Scientist: The target is a Tll0287-like domain-containing protein from Gammaproteobacteria. The helical face to be covered is awkward: a greasy strip of Ala43, Ala47, Val59, Leu63, Ala66 and Ile67 lies beside acids at Glu39, Asp69, Glu70 and Glu74. How does a small binder serve both?
Target sequence: MFRILLVLLGASAAITLANNTTGTRESEARDLVRQFVGELKPALKTAIQEGGPAHAVDVCATLAPAIMDELSNESGWTVRRVSLQPRNRNRAVPDEWEAEVLKTFDALQASGQPPATINHGAVVDGRYRYMQAQGVEPLCLNCHGETLSEPVRQALQTHYPEDQATGYSLGEVRGAISLIEPR
Starting binder sequence: QSEEEEEEEEGLTPIQRFVLRLIRRYRRKKESGEPPSARQTATYRRIIEELMSVDPSANRVYERAKRYLQ

Here is the predicted structure of the unmutated complex.
């Protein structure tokens, strides 16, 4: 009886610690997503107000990767945006696992799930990964919609000559924020 | 964000505001118990240089605070 209780307590402590570690990593990942959106979204709104949607493309082309690099630098996580229809071909092409998660996100949205509620966390090849769907909001349609103004098309051609991230409707998934825990 | 930080950000462009916030975060980390590594410092510099190449007006914010990136 006493020896069995000690073994069970040891095993229970190990399981509890493993679960807490996963929950902590998900909490850190969600916090990084909030930090990214909290920096970028107000900046894009201001850019649109000051110089219109074409100016917002210019700002986004530099500021979005700068925010991701700063967050990666400070947190030790790999912070990316990925899409099945990438705007930034140098940064936003998904890997095989990310592409499968993105296809699942598209299916969930098509079944009626709001993109803000669509996310996925898993351990992949020994590292925790987390993805948060990015939905198309009214602000997004200026640069991601079906009809783009001439100034926006010219700005996209300048910064993203291989852009694939247009033709979206409100409420669709246009990609995800993708995070990989530190090594 | 303090009331002083909000005042410093008034009238700044989105890129200028991000540069200011980046320098503040670098300074806070430099003064903490875990200062930035050489690699991290180089990343801060690279990010700021890229932003200033797109928006030269960000140079005014950088000039006020560039000593913290040495």
């Amino acid at each position: 009886m006493f020896r069995i209780l000690l073994v069970l307590l040891g095993a229970s402590a190990a399981i509890t610690l493993a679960n807490n570690t996963t929950g902590t990593r998900e909490s850190e990942a969600r916090d990084l997503v909030r930090q990214f959106v909290g920096e970028l979204k107000p900046a894009l709104k201001t850019a649109i107000q000051e110089g219109g949607p074409a100016h917002a493309v210019d700002v986004c082309a530099t500021l979005a990767p700068a925010i991701m690099d700063e967050l990666s630098n400070e947190s030790g996580w790999t912070v990316r945006r990925v899409s099945l229809q990438p705007r930034n071909r140098n940064r936003a092409v998904p890997d095989e696992w990310e592409a499968e998660v993105l296809k699942t996100f598209d299916a969930l949205q098509a079944s009626g799930q709001p993109p803000a509620t669509i996310n996925h966390g898993a351990v992949v090849d020994g590292r925790y990964r987390y993805m948060q769907a990015q939905g198309v909001e009214p602000l997004c349609l200026n640069c991601h919609g079906e009809t783009l103004s001439e100034p926006v098309r010219q700005a996209l051609q300048t910064h993203y000559p291989e852009d694939q991230a247009t033709g979206y409707s409100l409420g669709e998934v246009r990609g995800a924020i993708s995070l990989i825990e530190p090594r | 964000q303090s009331e002083e930080e909000e005042e410093e950000e008034e009238g700044l462009t989105p890129i200028q505001r991000f540069v200011l916030r980046l320098i503040r975060r670098y300074r806070r980390k430099k003064e903490s118990g875990e200062p930035p590594s050489a690699r991290q410092t180089a990343t801060y510099r690279r990010i700021i240089e890229e932003l200033m190449s797109v928006d030269p007006s960000a140079n005014r914010v950088y000039e006020r605070a560039k000593r913290y990136l040495q």

Colleague: With two neighbouring helices. On the binder's helix 2, Phe18 covers Glu39, Leu63, Ala66 and Ile67 of the target, while Arg21 and Arg25 form salt bridges with its acids. On helix 3, Ile47, Leu51 and Val54 supply greasy contacts, Arg46 pairs with Asp69, and Gln40 hydrogen-bonds to Asn73. All of this, including every effect we discuss, is computed from modelled interfaces; no experiment stands behind it.

Scientist: That design is the baseline, then. Evaluate Ile47→Met, on helix 3: better binder, worse binder, or equivalent?

Colleague: Worse binder, by prediction. Ile47 touches the target's Ala66, Asp69 and Glu70; Met47 keeps Ala66 and Glu70 but loses Asp69. Arg25 also loses its salt bridge with Glu39. A likely reason is that the longer, floppier Met fills this spot less well. The baseline stays.

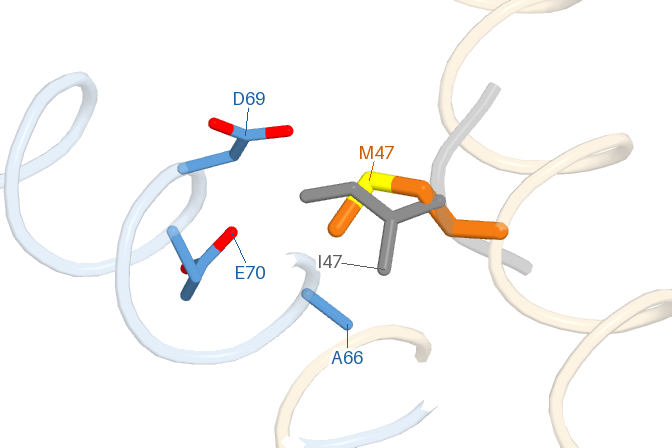
Close-up of Ile47→Met, old side chain gray and new one orange, with target residues Ala66, Asp69 and Glu70 in blue. Dashes in these pictures mark polar contacts in a single prediction; the text follows the consensus of the predictions, so the two can differ.

Scientist: Does pairing Phe18→Val on helix 2 with Ile47→Met weaken or strengthen binding to the target?

Colleague: It weakens it, and the predicted loss is large. Phe18 lies across Glu39, Leu63, Ala66 and Ile67, and the model finds no reliable placement for the double variant, so there are no new contacts to read. Val is much smaller than Phe and probably leaves part of the greasy strip uncovered, though the pair can't be split here. The baseline is unchanged.

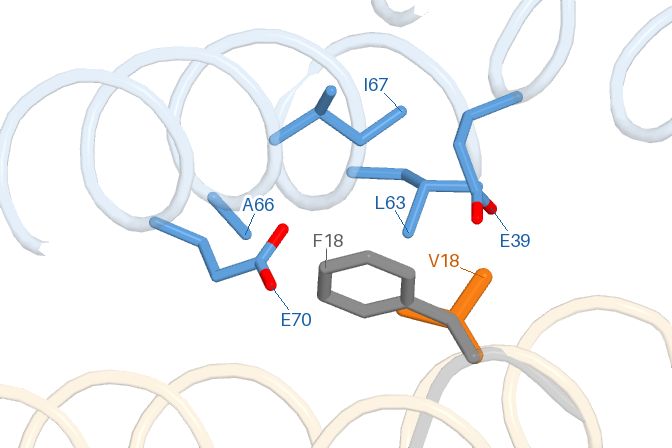
Close-up of Phe18→Val, laid onto the earlier design's pose, with target residues Glu39, Leu63, Ala66, Ile67 and Glu70.

Scientist: Which direction does binding move with Ile15→Phe plus Leu22→Val, both on helix 2?

Colleague: Downward, in the predictions. Ile15 has no lasting contact with the target, whereas Phe15 reaches Val59 and Leu63. Val22 still touches Glu70, as Leu22 does. Elsewhere, Arg25 loses its salt bridge with Glu39 and Ile47 loses Ala66. Perhaps the bulky Phe gains its contacts at its neighbours' expense, but two mutations came together. The starting design remains the baseline.

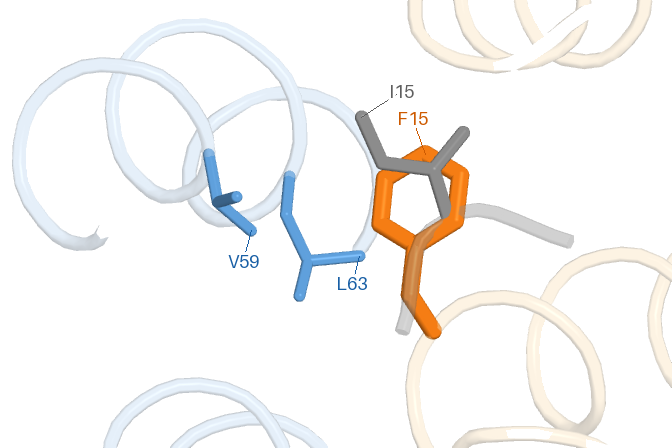
Close-up of Ile15→Phe, with target residues Val59 and Leu63.

Scientist: I'm working through a panel here, so I'd value your view: does Arg21→Ala with Leu51→Phe make the binder stick better to the target?

Colleague: No, it makes predicted binding much worse. Arg21 forms a salt bridge with the target's Glu39, and Leu51 sits on Thr62 and Ala66. The double variant has no dependable modelled pose. Ala can't replace the lost positive charge, which is a plausible part of the damage, but Leu51→Phe may share the blame. Neither is kept.

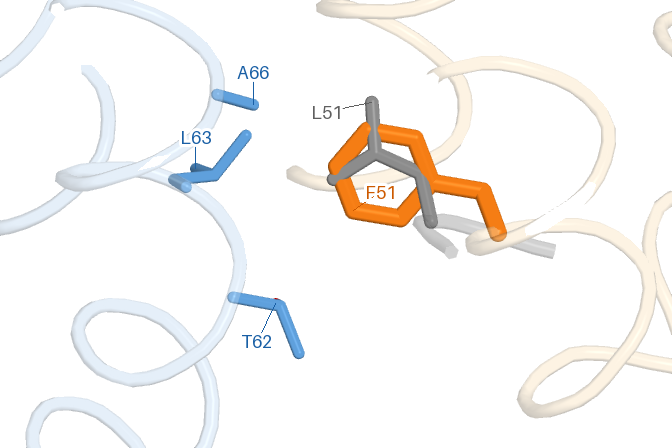
Close-up of Leu51→Phe, with target residues Thr62, Leu63 and Ala66.

Scientist: Evaluate Leu22→Val by itself: better, worse, or equivalent?

Colleague: Better binder, as computed. Val22 keeps the contact with Glu70, and the one listed change is a loss, Ile47 from Ala66, so the contacts don't explain the gain. It does shift suspicion for the earlier Ile15→Phe pair towards Phe15. Val22 is carried forward in the new baseline.

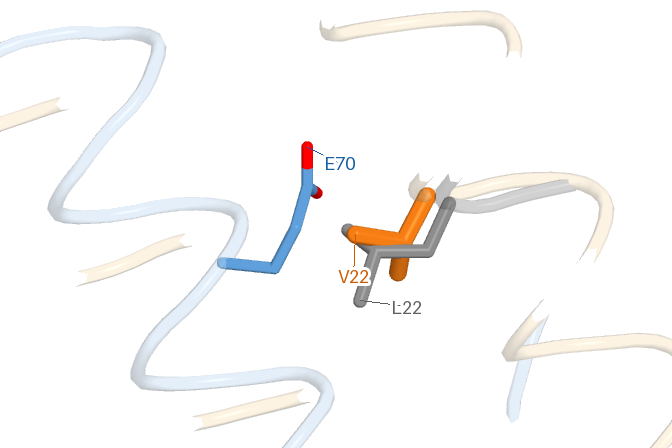
Close-up of Leu22→Val, with target residue Glu70.

Scientist: On that baseline, does Phe18→Met weaken or strengthen binding?

Colleague: It weakens it, by a large predicted margin. Phe18 now touches Glu39, Leu63, Ala66, Ile67 and Glu70; Met18 keeps only Leu63, Ile67 and Glu70. Ile15 picks up Val59, but Tyr44 loses its hydrogen bond to Glu74. Met is greasy too, so the broad aromatic ring seems to be what matters. Phe18 stays.

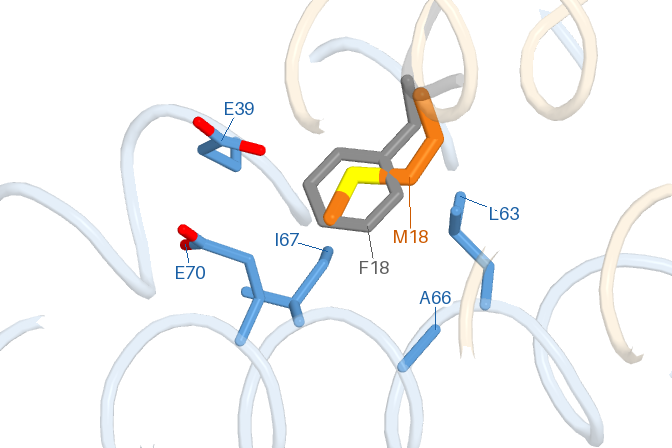
Close-up of Phe18→Met, with target residues Glu39, Leu63, Ala66, Ile67 and Glu70.

Scientist: Which way does binding move with Val19→Phe on helix 2 and Arg67→His on helix 4?

Colleague: Sharply downward, on the model's reckoning. Neither position has a lasting target contact before or after. The only listed change is that Leu51 loses Ala66, which hardly accounts for so large a drop. A bulkier Phe19 might disturb the binder itself, but that is a guess. The baseline holds.

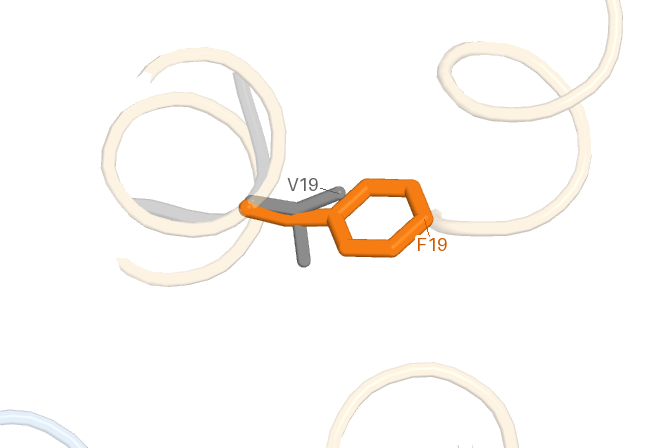
Close-up of Val19→Phe, with no target residue close enough to be drawn.

Scientist: And Arg39→His with Glu50→Thr, both on helix 3: does that pair make it stick better?

Colleague: No, predicted binding gets worse. Arg39 only grazes the target's Asn73, and His39 loses even that. Glu50 has no steady contact, while Thr50 lightly meets Thr62. These changes are too faint to explain the result, and the pair isn't separated. Both are dropped.

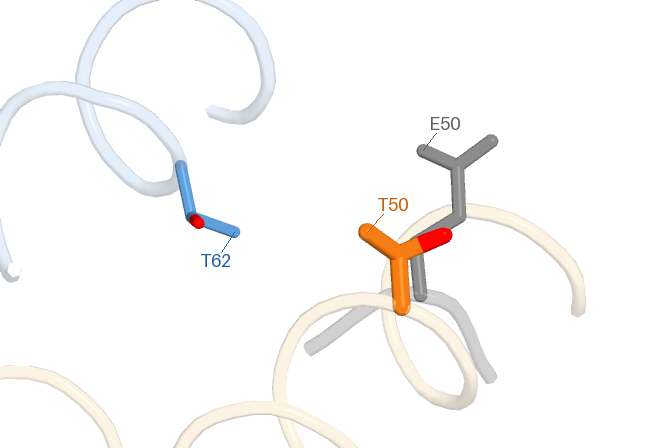
Close-up of Glu50→Thr, with target residue Thr62.

Scientist: Evaluate Arg25→Asn plus Val54→Leu: better, worse, or equivalent?

Colleague: Equivalent, or near enough, in the predictions. Arg25 has salt bridges with Glu39 and Glu70; Asn25 offers a hydrogen bond to Glu70 and a contact with Glu74. Leu54 keeps Val54's contact with Thr62 and adds Val59. The added greasy contact may offset the lost charge pairing. With no gain, the baseline stays put.

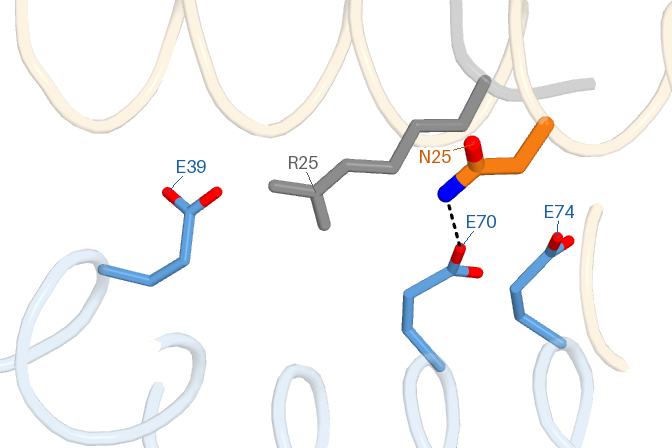
Close-up of Arg25→Asn, with target residues Glu39, Glu70 and Glu74.

Scientist: Does Tyr44→Thr, on helix 3, weaken or strengthen binding?

Colleague: Neither; the prediction is steady. Tyr44 hydrogen-bonds to the target's Glu74, and Thr44 hydrogen-bonds to Asn73 instead. Leu51 also gains Leu63. One polar contact seems to stand in for another. Tyr44 is retained.

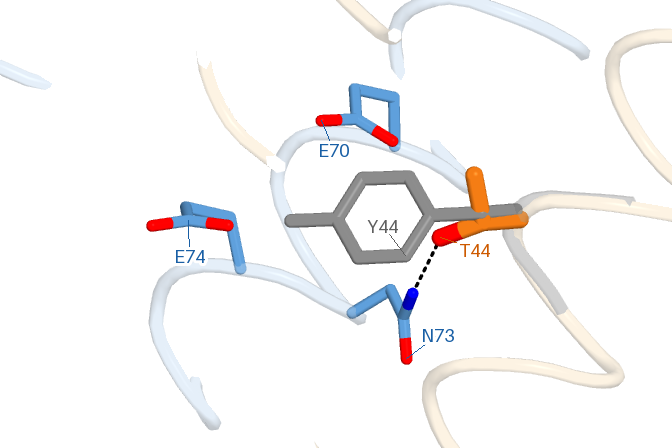
Close-up of Tyr44→Thr, with target residues Glu70, Asn73 and Glu74.

Scientist: Which direction does binding move with Arg39→His and Tyr44→Val together?

Colleague: Nowhere much; it is predicted to stay flat. His39 grazes Asn73 just as Arg39 does. Val44 gives up the hydrogen bond to Glu74 for slight contact with Glu70 and Asn73. That suggests the Tyr44 hydrogen bond contributes little. The baseline doesn't change.

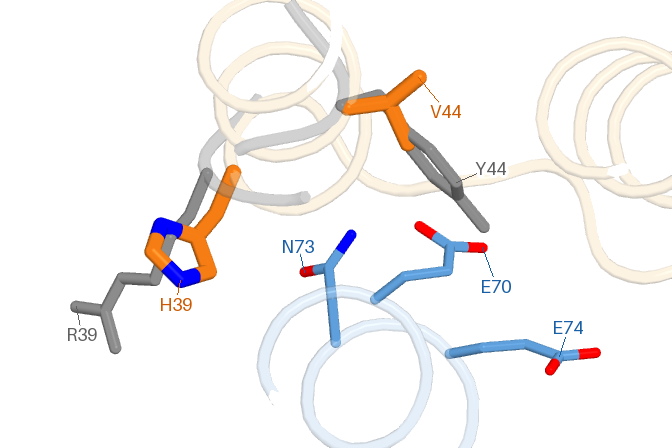
Close-up of Tyr44→Val and Arg39→His, with target residues Glu70, Asn73 and Glu74.

Scientist: Next on the panel is Val54→Ile, also on helix 3. Does it improve binding?

Colleague: No, it makes predicted binding far worse. That is hard to read, because Ile54 touches Thr62 just as Val54 does and no other contact changes. The contacts don't explain it, especially as Leu54 was tolerated alongside Asn25. Val54 stays.

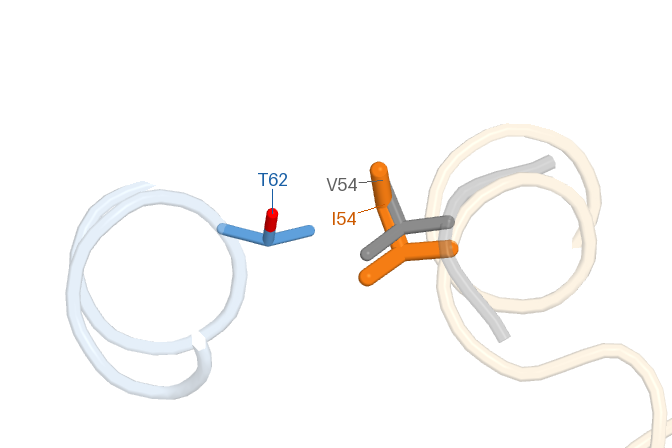
Close-up of Val54→Ile, with target residue Thr62.

Scientist: Evaluate Arg25→His with Tyr44→Glu: better, worse, or equivalent?

Colleague: Much the worse binder, by prediction. Arg25 pairs with Glu39 and Glu70, and Tyr44 hydrogen-bonds to Glu74. The variant has no trustworthy modelled pose. Glu44 would put a negative charge near the target's acids, while His25 is a weaker source of positive charge, so repulsion is a reasonable suspicion. The two effects can't be separated, and both mutations are discarded.

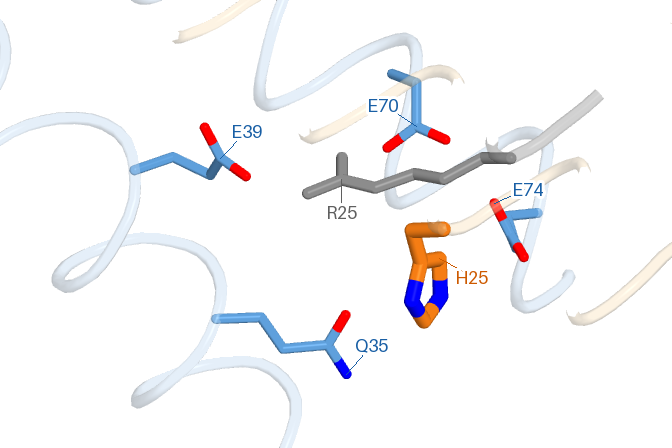
Close-up of Arg25→His, laid onto the earlier design's pose, with target residues Gln35, Glu39, Glu70 and Glu74.

Scientist: Does Gln40→Tyr, on helix 3, weaken or strengthen binding?

Colleague: It weakens it, and the modelled drop is large. Gln40 hydrogen-bonds to Asn73 through its own backbone, and its side chain hydrogen-bonds to Asn73's backbone. Tyr40 still touches Asn73 but has neither bond. Arg25's salt bridge with Glu39 goes as well. Losing those hydrogen bonds probably costs more than the new contacts elsewhere repay. Gln40 remains.

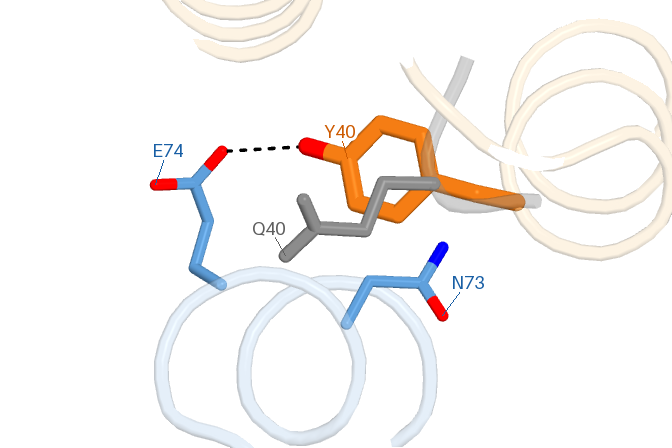
Close-up of Gln40→Tyr, with target residues Asn73 and Glu74.

Scientist: Which direction does binding move with Tyr44→Gln plus Val54→Ser?

Colleague: Upward, according to the predictions. Locally the contacts thin out: Gln44 swaps the hydrogen bond to Glu74 for a light touch on Asn73, and Ser54 meets Thr62 only lightly. Elsewhere, Arg25 gains Glu74 and Ile47 regains Ala66, which may compensate. Neither mutation can claim the credit alone. Both join Val22 in the new baseline.

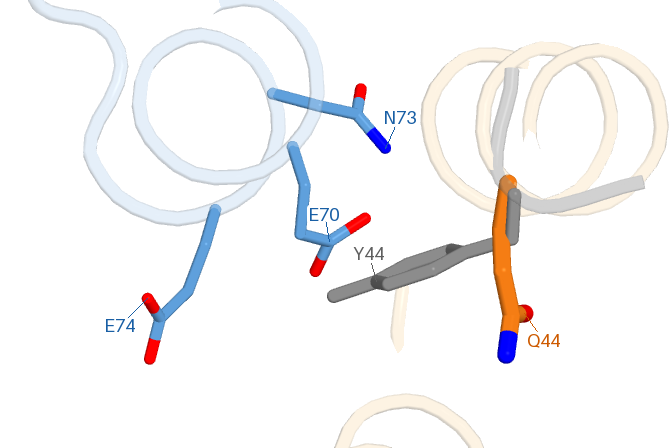
Close-up of Tyr44→Gln, with target residues Glu70, Asn73 and Glu74.

Scientist: Does Glu49→Ser on helix 3, with Arg67→His on helix 4, make the binder stick better?

Colleague: Yes, it improves predicted binding. Neither position touches the target, before or after. Ser54 gains a hydrogen bond to Thr62, but Leu51 loses Thr62 and Glu50 comes close to Asp69, a like charge. That mixed picture doesn't settle the cause. Both mutations are carried forward.

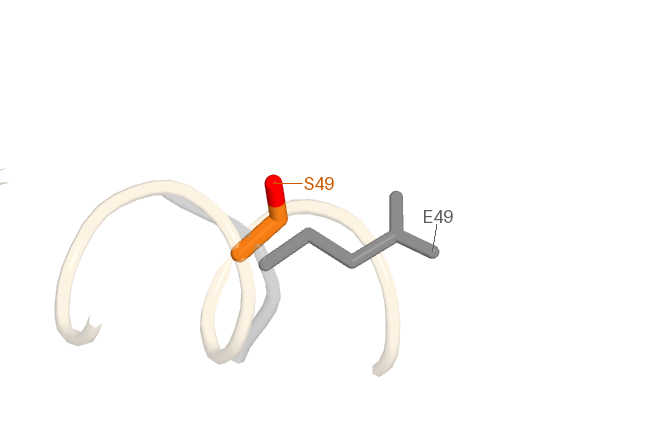
Close-up of Glu49→Ser, with no target residue close enough to be drawn.

Scientist: On this baseline, evaluate Arg46→Pro with Leu51→Asn: better, worse, or equivalent?

Colleague: Far worse, as modelled. Arg46 forms a salt bridge with Asp69, and Leu51 rests on Ala66. The variant yields no reliable pose. Pro tends to break helices and has no charge, and Asn is polar where Leu is greasy, so either could do harm. Neither is adopted.

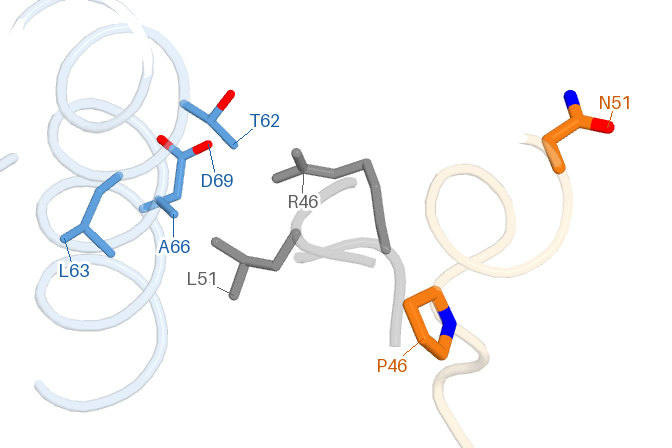
Close-up of Leu51→Asn and Arg46→Pro, laid onto the earlier design's pose, with target residues Thr62, Leu63, Ala66 and Asp69.

Scientist: So which design ends up best?

Colleague: The one carrying Val22, Gln44, Ser49, Ser54 and His67. It is predicted to bind far better than the starting design, with a confident modelled interface, though whether it really binds is unknown.
Final binder sequence: QSEEEEEEEEGLTPIQRFVLRVIRRYRRKKESGEPPSARQTATQRRIISELMSSDPSANRVYERAKHYLQ

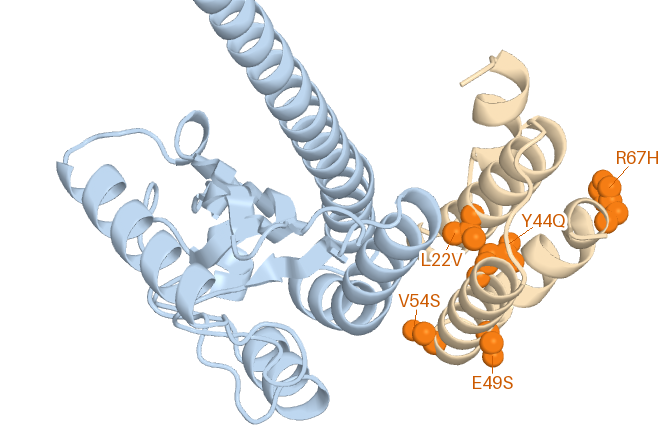
The whole final complex, target pale blue and binder pale orange, with side chains that differ from the start as orange spheres.

Scientist: What, then, does this target want from a binder?

Colleague: The predictions favor a broad aromatic at position 18, over Leu63, Ala66 and Ile67: Met alone fails there, and Val fails in a pair. They favor Ile at 47 over Met, and compact Val at 22 over Leu. Gln at 40 looks worth keeping for its hydrogen bonds to Asn73.

Around the acids, positive charge is the sensible choice. Arg21 and Arg46 pair with Glu39 and Asp69, but each was replaced only alongside a change at Leu51, so their separate worth, and that of Leu51, is unproven. Arg25 is less clear-cut: Asn is tolerated with Leu54, while His fails with Glu44.

Position 44 is forgiving of Thr, and of Val or Gln in pairs; Glu is best avoided beside those acids. At 54, avoid Ile; Ser appears in the best design, though it was never tested alone. Be wary, too, of adding bulk at 15 or 19, where Phe appears only in losing pairs. Finally, positions that never touch the target can still shift the prediction, so a contact list is a guide rather than a full account.